Designing a minibinder against ribosomal protein bL12

A phenylalanine offers the only aromatic ring in the binding site on large ribosomal subunit protein bL12 from Nitrosospira multiformis, a site otherwise rich in aliphatic side chains and lysines. All structures and outcomes described here are computed predictions, unverified by measurement.

Target sequence: MAIAKAEILDAIANMTVLELSQLIKEMEEKFGVSAAAAAVVAAAPAAGAAAAPAEEQTEFTVMLTAVGESKVNVIKVVRAVTGLGLKEAKDLVDGAPKPVKEGIAKADAEAIQKQLAEAGATAEIK

The starting minibinder has two helices: SPLSIAELMAILDGLLPRQAEIRRAIERMRGDDSEERRRLARLYRRMRRVIVAIFERAVELENQ

In silico complex, binder last:
Amino acid sequence: MAIAKAEILDAIANMTVLELSQLIKEMEEKFGVSAAAAAVVAAAPAAGAAAAPAEEQTEFTVMLTAVGESKVNVIKVVRAVTGLGLKEAKDLVDGAPKPVKEGIAKADAEAIQKQLAEAGATAEIK
Amino acid sequence: SPLSIAELMAILDGLLPRQAEIRRAIERMRGDDSEERRRLARLYRRMRRVIVAIFERAVELENQ
Repeated sequence: MAIAKAEILDAIANMTVLELSQLIKEMEEKFGVSAAAAAVVAAAPAAGAAAAPAEEQTEFTVMLTAVGESKVNVIKVVRAVTGLGLKEAKDLVDGAPKPVKEGIAKADAEAIQKQLAEAGATAEIK
Repeated sequence: SPLSIAELMAILDGLLPRQAEIRRAIERMRGDDSEERRRLARLYRRMRRVIVAIFERAVELENQ
């Protein structure tokens, strides 16, 4: 029997910190996390301020320049904006700095940049 | 029965905001070396590892 997404979200959202801690323990056991030393590389990105060229530009590229501490959140955003599969979105994020979208309007590029920033990443519009 | 990609992603959608809440709580306690802060920091790190594991399982299932 499939569990509705909304039921899962609501259950986790309403957990106390104690209940959440217990859920995490159960998940560690289910996925074998406590037996594996997963090294998460915390990349401290140097925020780069890019100087805008003087020429009027109609097509833009969003460059993912740094990922931040929440890589899975960034991967989810990249998947949503690119339509890529999970593996491909992960590979793009792992390969940063990389273009996420090319040849788009400025407003669209700014929207994507904002979404990436909200996920904890750093992105530049070029 | 094993969890589907959709169920794994829904779990991630639930856990990621809660992890962010815990991170913000830890940040509000900066300079406070209380046991509560240390418990939250340990929970934050445990959540990060679990979130990665769940995501990697979803990638595995997508690749068959």

Each round alters the binder's parent sequence, meaning the best design so far.

How does Gly14Ala + Gln19His affect binding to the target?

Prediction: Unfavourably; modelled binding suffers. In the first helix, Gly14 only grazes target Leu9 and Ile12, whereas alanine packs against them and Ile8. Position 19 makes no lasting contact either way. Binder Ala10 loses target Ile8, so the added methyl may displace the helix. The parent sequence stays.

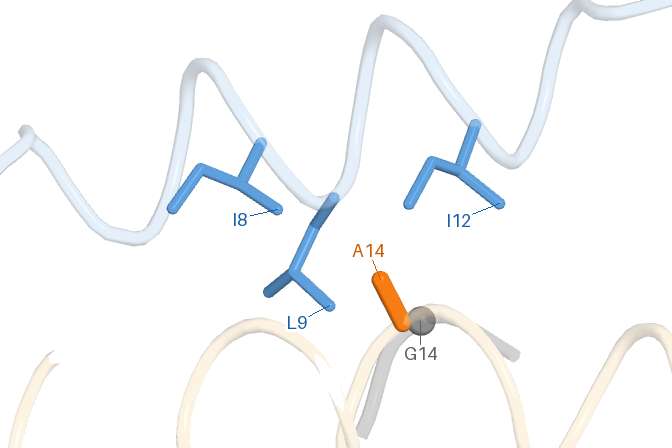
Gly14Ala beside target Ile8, Leu9 and Ile12, with the old side chain gray, the new one orange and target residues blue. Each close-up shows one of several predicted models, with close polar atoms joined by dashes; the text follows the consensus of the predictions, so the two can differ.

Does the Gly14Ala + Ile51Ala variant gain or lose affinity?

Prediction: It is expected to lose affinity and is dropped. Alanine adds bulk near target Leu9 and Ile12 but trims the second-helix side chain resting on target Val72. No reliable bound arrangement emerges to show which matters.

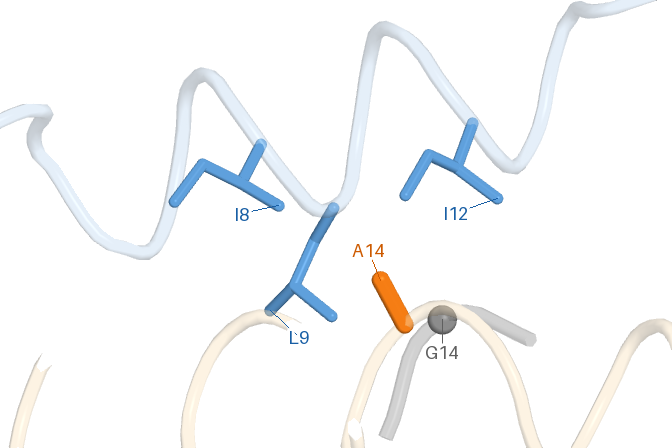
Gly14Ala with target Ile8, Leu9 and Ile12.

True or false: Ile11Trp + Val59Glu strengthens binding?

Prediction: False; computed binding is essentially unchanged. Tryptophan keeps the isoleucine's contact with target Met27 and also reaches Ile8, Ile12 and Leu23. Binder position 59 trades packing on target Leu86 for a salt bridge to Lys90. The new contacts bring no net benefit, so neither substitution is kept.

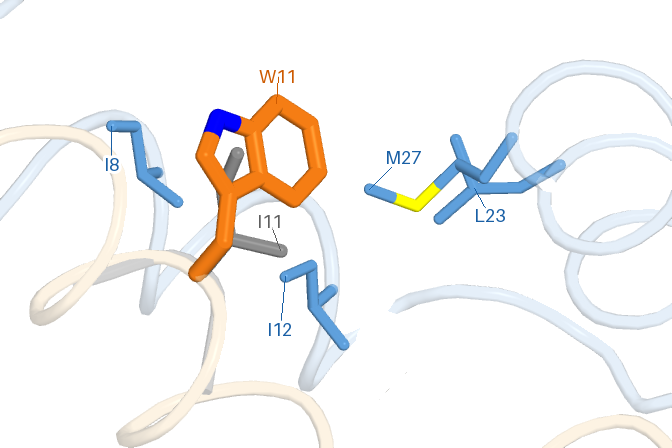
Ile11Trp among target Ile8, Ile12, Leu23 and Met27.

Does Arg46Glu + Glu62Gln reduce the binder's affinity?

Prediction: Yes, predicted affinity falls. In the second helix, Arg46 hydrogen-bonds to target Ser21 and pairs with Glu28, while binder Glu62 bonds to the target backbone at Leu86 and Lys87. The variant cannot be placed reliably and is discarded; a glutamate facing target Glu28 plausibly causes repulsion.

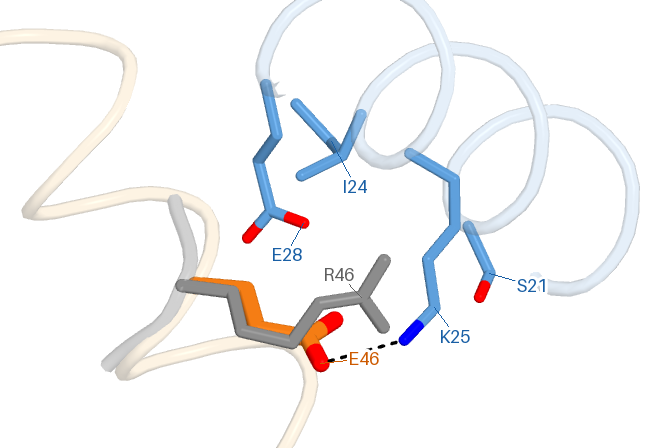
Arg46Glu near target Ser21, Ile24, Lys25 and Glu28.

What effect does Leu8Ala + Met47Leu have on binding?

Prediction: An unfavourable one; binding is expected to weaken. Alanine gives up Leu8's contact with target Phe31, and the shorter Leu47 keeps target Ile24 but loses Leu20. Thinner hydrophobic packing from both helices may be responsible. The parent sequence stands.

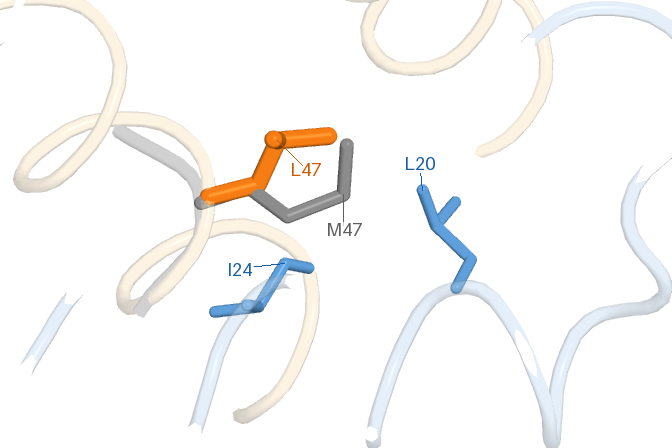
Met47Leu with target Leu20 and Ile24.

Is affinity gained or lost with Gly14Ala + Leu16Met?

Prediction: Lost, as modelled. Leu16 lies against target Asn73 and Lys76, and methionine is a more flexible replacement, while alanine again adds bulk near target Ile12. With the variant's placement uncertain, the cause is unresolved. Neither change is retained.

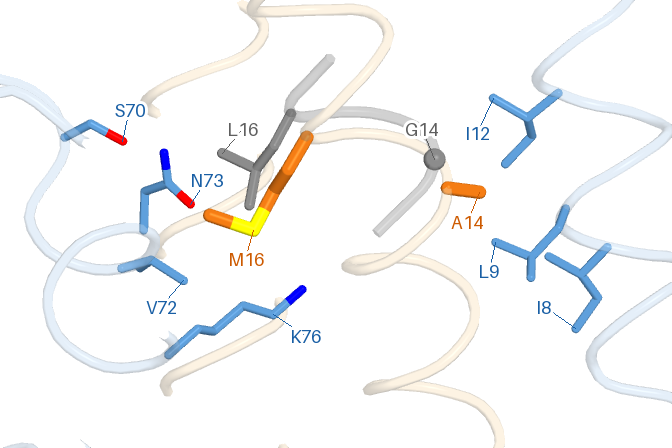
Gly14Ala + Leu16Met with target Leu9, Ile12, Asn73 and Lys76.

True or false: Ile22Tyr + Arg49Met tightens binding?

Prediction: False; predicted binding gets weaker. Ile22 only brushes target Leu20, whereas tyrosine packs on it and Val17. Methionine settles against target Val33, which Arg49 merely skims along with Glu28. These added contacts do not explain the decline, and the variant is set aside.

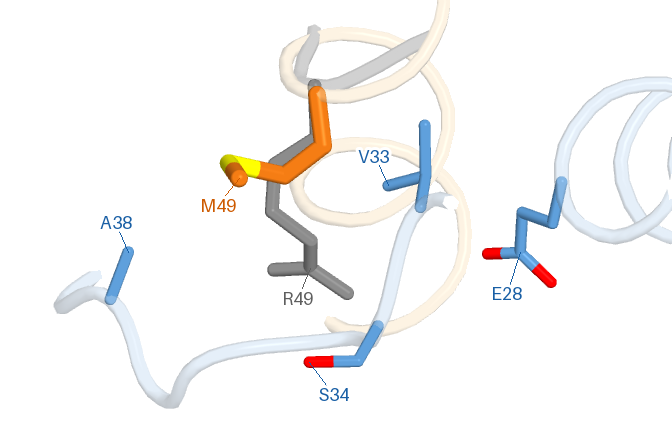
Arg49Met near target Glu28, Val33, Ser34 and Ala38.

Does Ala10Leu + Leu15Met lower affinity?

Prediction: Yes, computed affinity drops. Leu10 adds target Leu9 to the alanine's contacts with Lys5 and Ile8, while Met15 exchanges target Ile12 for Met27. Binder Asp13 loses its salt bridge to target Lys5, and binder Arg18 its bond to the target's Ile12 backbone, suggesting that the new side chains disturb their polar neighbours. The parent sequence remains.

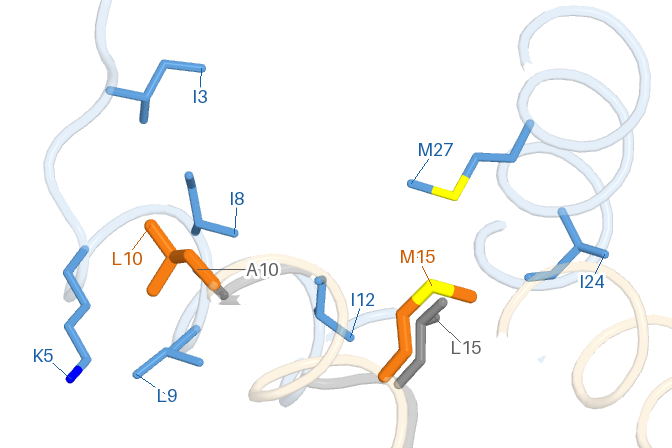
Ala10Leu + Leu15Met with target Lys5, Ile8, Leu9, Ile12, Ile24 and Met27.

How does binding respond to Leu16Val + Arg18Leu?

Prediction: Very unfavourably; modelled binding suffers greatly, and no dependable complex emerges. Arg18 hydrogen-bonds to the target backbone at Ile12, Ala13 and Met15, which a leucine side chain cannot do. Valine also shortens the side chain facing target Asn73 and Lys76 and suits a helix less well. Either could contribute, and both are dropped.

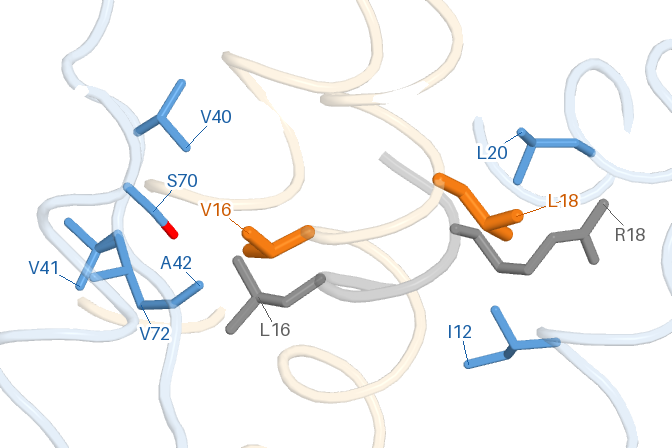
Leu16Val + Arg18Leu with target Ile12, Leu20, Ser70 and Val72.

Does the Ala10Ser + Gly14Ala variant gain or lose affinity?

Prediction: It loses predicted affinity and is not kept. The more polar Ser10 retains target Lys5 but releases Ile8, while Ala14 presses on target Leu9 and Ile12. Every pairing with Gly14Ala so far fares worse, which suggests that the helix needs glycine's close approach, although no variant isolates it.

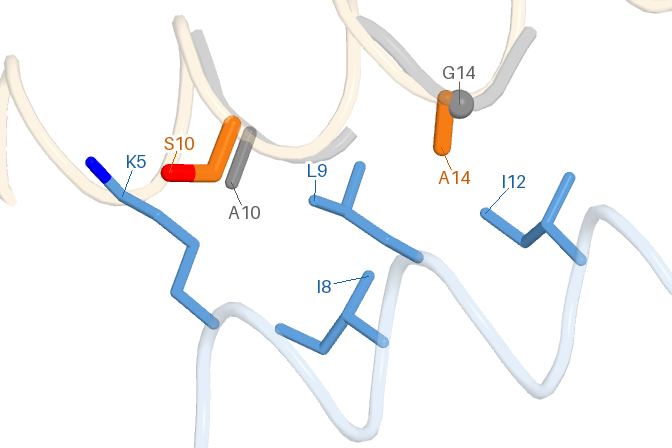
Ala10Ser + Gly14Ala beside target Lys5, Ile8, Leu9 and Ile12.

True or false: Glu7Met + Arg49Ala strengthens binding?

Prediction: True, computed binding improves. Methionine keeps the glutamate's packing on target Ile8 but forfeits its hydrogen bond to the Ile3 backbone. Position 49 remains peripheral, near target Val33. The contacts offer no clear explanation, though an uncharged side chain may suit the nonpolar Ile8. Both substitutions enter the parent sequence.

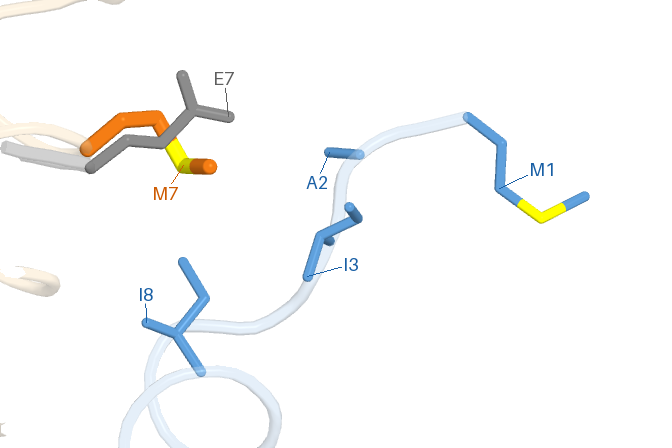
Glu7Met with target Met1, Ala2, Ile3 and Ile8.

Does Gly14Met + Leu43Tyr reduce affinity?

Prediction: Yes, expected affinity falls sharply. Gly14 lies close to target Leu9 and Ile12, and Leu43 in the second helix rests on target Ser21 and Ile24. Larger side chains may crowd both spots, but the variant has no trustworthy placement to confirm this. It is discarded.

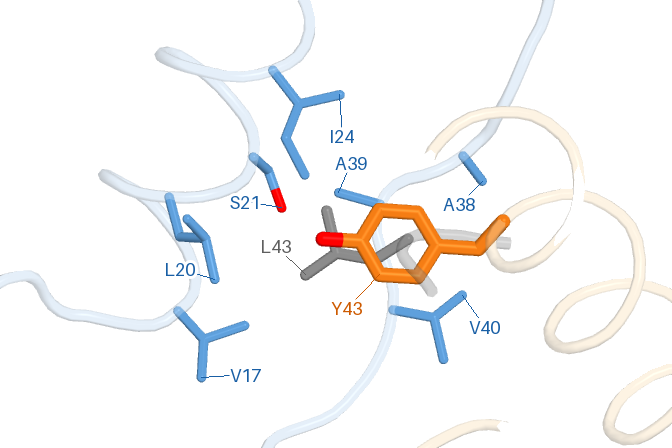
Leu43Tyr near target Val17, Leu20, Ser21 and Ile24.

What does Met7Gln + Arg48Gly do to binding?

Prediction: Little; modelled binding is about the same. Glutamine only skims target Ile8, where methionine packs, and position 48 has no stable contact before or after. Methionine's packing thus seems dispensable, although a new salt bridge from binder Arg23 to target Glu69 may compensate. The parent sequence keeps Met7 and Arg48.

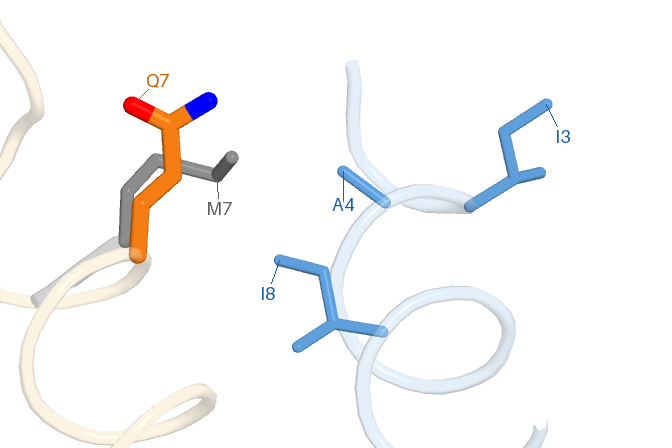
Met7Gln beside target Ile3, Ala4 and Ile8.

Is affinity gained or lost with Arg46Met + Phe55Met?

Prediction: Much of the computed affinity is lost. Methionine cannot reproduce Arg46's salt bridge to target Glu28, nor the flat ring that Phe55 sets among target Val72, Ile75, Leu86 and Lys90. The bound arrangement becomes uncertain, either loss could matter, and neither change is kept.

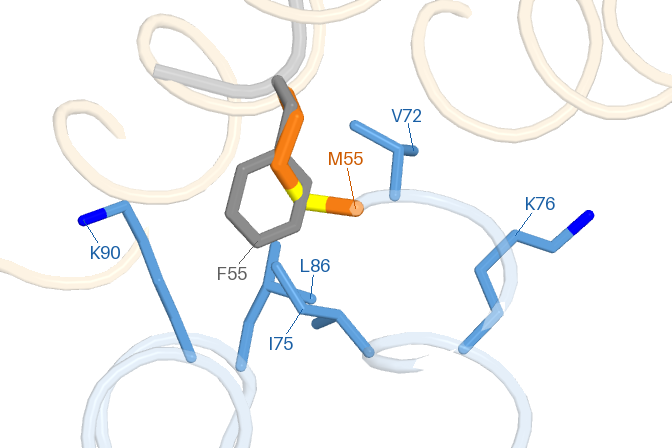
Phe55Met among target Val72, Ile75, Lys76, Leu86 and Lys90.

True or false: Leu15Tyr + Ile22Thr improves binding?

Prediction: False; predicted binding is far weaker. Leu15 fits between target Ile12 and Ile24, while binder Ile22 only grazes target Leu20. A bulky, hydroxyl-tipped ring in that nonpolar space is the likelier problem, though no reliable complex shows it. The parent sequence is unchanged.

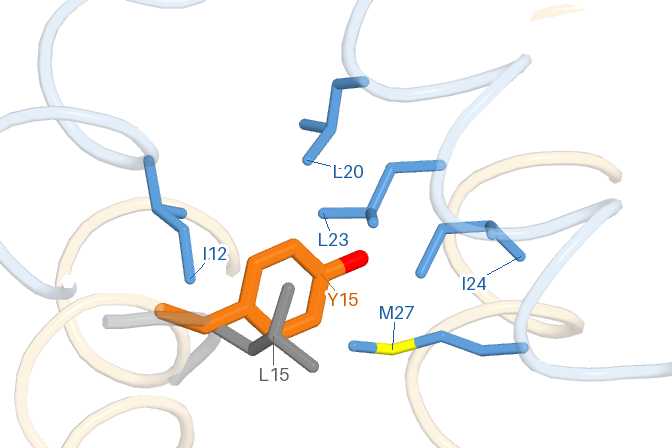
Leu15Tyr, overlaid on the parent's pose, with target Ile12, Leu20, Leu23, Ile24 and Met27.

Does Asp13Glu + Val52Glu lower affinity?

Prediction: No, it raises modelled affinity greatly. Asp13 pairs with target Lys5 and Lys76; the longer glutamate keeps the Lys5 bridge and packs on Leu9. Val52 has no lasting contact, but Glu52 forms a salt bridge with target Arg79. The binder also shifts, moving its Met9 from target Leu86 to Val72 and its Leu16 onto target Leu86 and Lys87. Better charge pairing and the new seating may both help. The two substitutions are carried forward together.

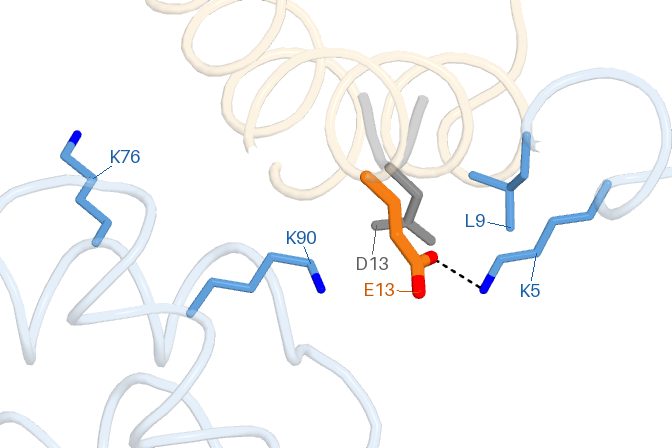
Asp13Glu with target Lys5, Leu9, Lys76 and Lys90.

How does Leu15Asp + Leu16Asp affect binding?

Prediction: Very unfavourably; binding is expected to suffer badly. Leu15 covers target Ile12 and Ile24, and Leu16 now meets target Leu86 and Lys87. Burying short, charged side chains there would probably be costly. The variant finds no convincing placement and is dropped.

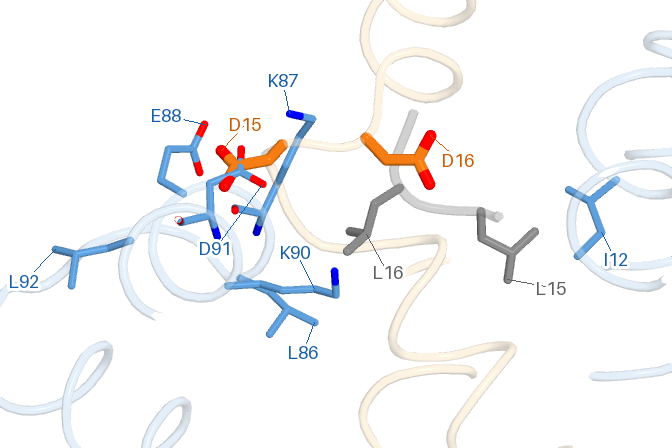
Leu15Asp + Leu16Asp, overlaid on the parent's pose, with target Ile12, Leu86, Lys87 and Lys90.

Does the Arg46Lys + Met47Phe variant gain or lose affinity?

Prediction: It loses a great deal of predicted affinity. Lysine still lies against target Ile24 and Glu28 but lacks arginine's salt bridge, so positive charge alone seems insufficient. Phenylalanine touches target Leu20 and Ile24 as methionine does, yet binder Leu43 loses Ile24, perhaps through crowding. The parent sequence stays.

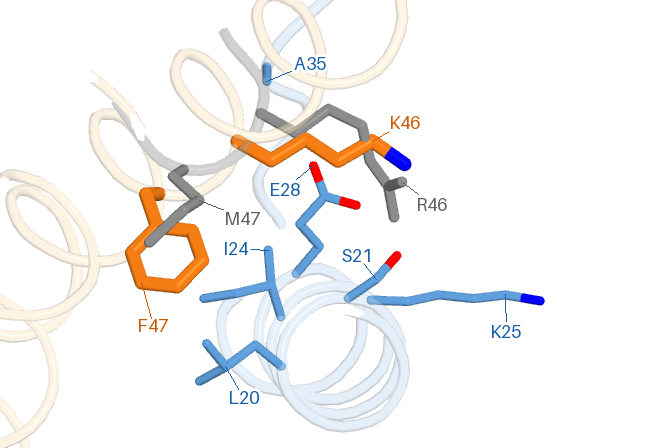
Arg46Lys + Met47Phe near target Leu20, Ser21, Ile24 and Glu28.

True or false: Leu15Gly + Glu62Gln strengthens binding?

Prediction: False; computed binding weakens severely. Glycine removes the side chain covering target Ile12 and Ile24 and may loosen the helix. In the shifted parent, Glu62 hydrogen-bonds to target Asn73 and the backbone of Val72 and Asn73, a role that neutral glutamine may fill less well. The variant's placement is uncertain, and it is set aside.

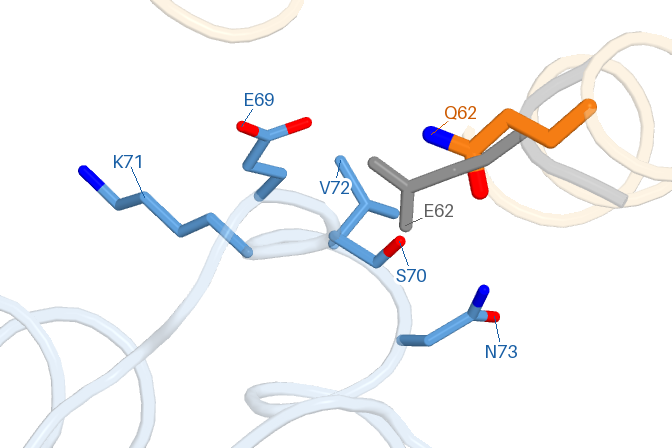
Glu62Gln, overlaid on the parent's pose, with target Ser70, Val72 and Asn73.

The best design overall carries Glu7Met + Asp13Glu + Arg49Ala + Val52Glu and is predicted to bind far better than the start, with a confidently modelled interface.

Final sequence: SPLSIAMLMAILEGLLPRQAEIRRAIERMRGDDSEERRRLARLYRRMRAVIEAIFERAVELENQ

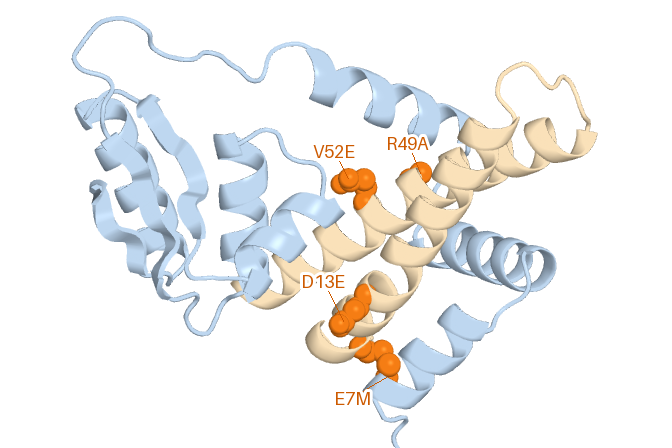
The final complex, with the target pale blue, the binder pale orange and side chains that differ from the start as orange spheres.

The predictions favour a binder that covers the target's nonpolar surfaces with closely fitting side chains. Binder Leu15, Leu43 and Met47 surround target Ile24, and binder Leu8 meets target Phe31. On the other face, binder Leu16 and Phe55 share target Leu86, with the ring also covering Val72 and Ile75.

Around this core, they favour long charged side chains: Arg18 for the target backbone near Ile12, Arg46 for target Glu28, and glutamates at 13, 52 and 62 for target Lys5, Arg79 and Asn73, respectively. Binder positions 7, 11, 48 and 59 appear more tolerant. Since substitutions come in pairs, each assignment is an inference, but the predictions argue against enlarging Gly14, replacing Leu15 or Leu16, putting aromatic rings at 43 or 47, or giving up Arg18, Arg46 or Phe55.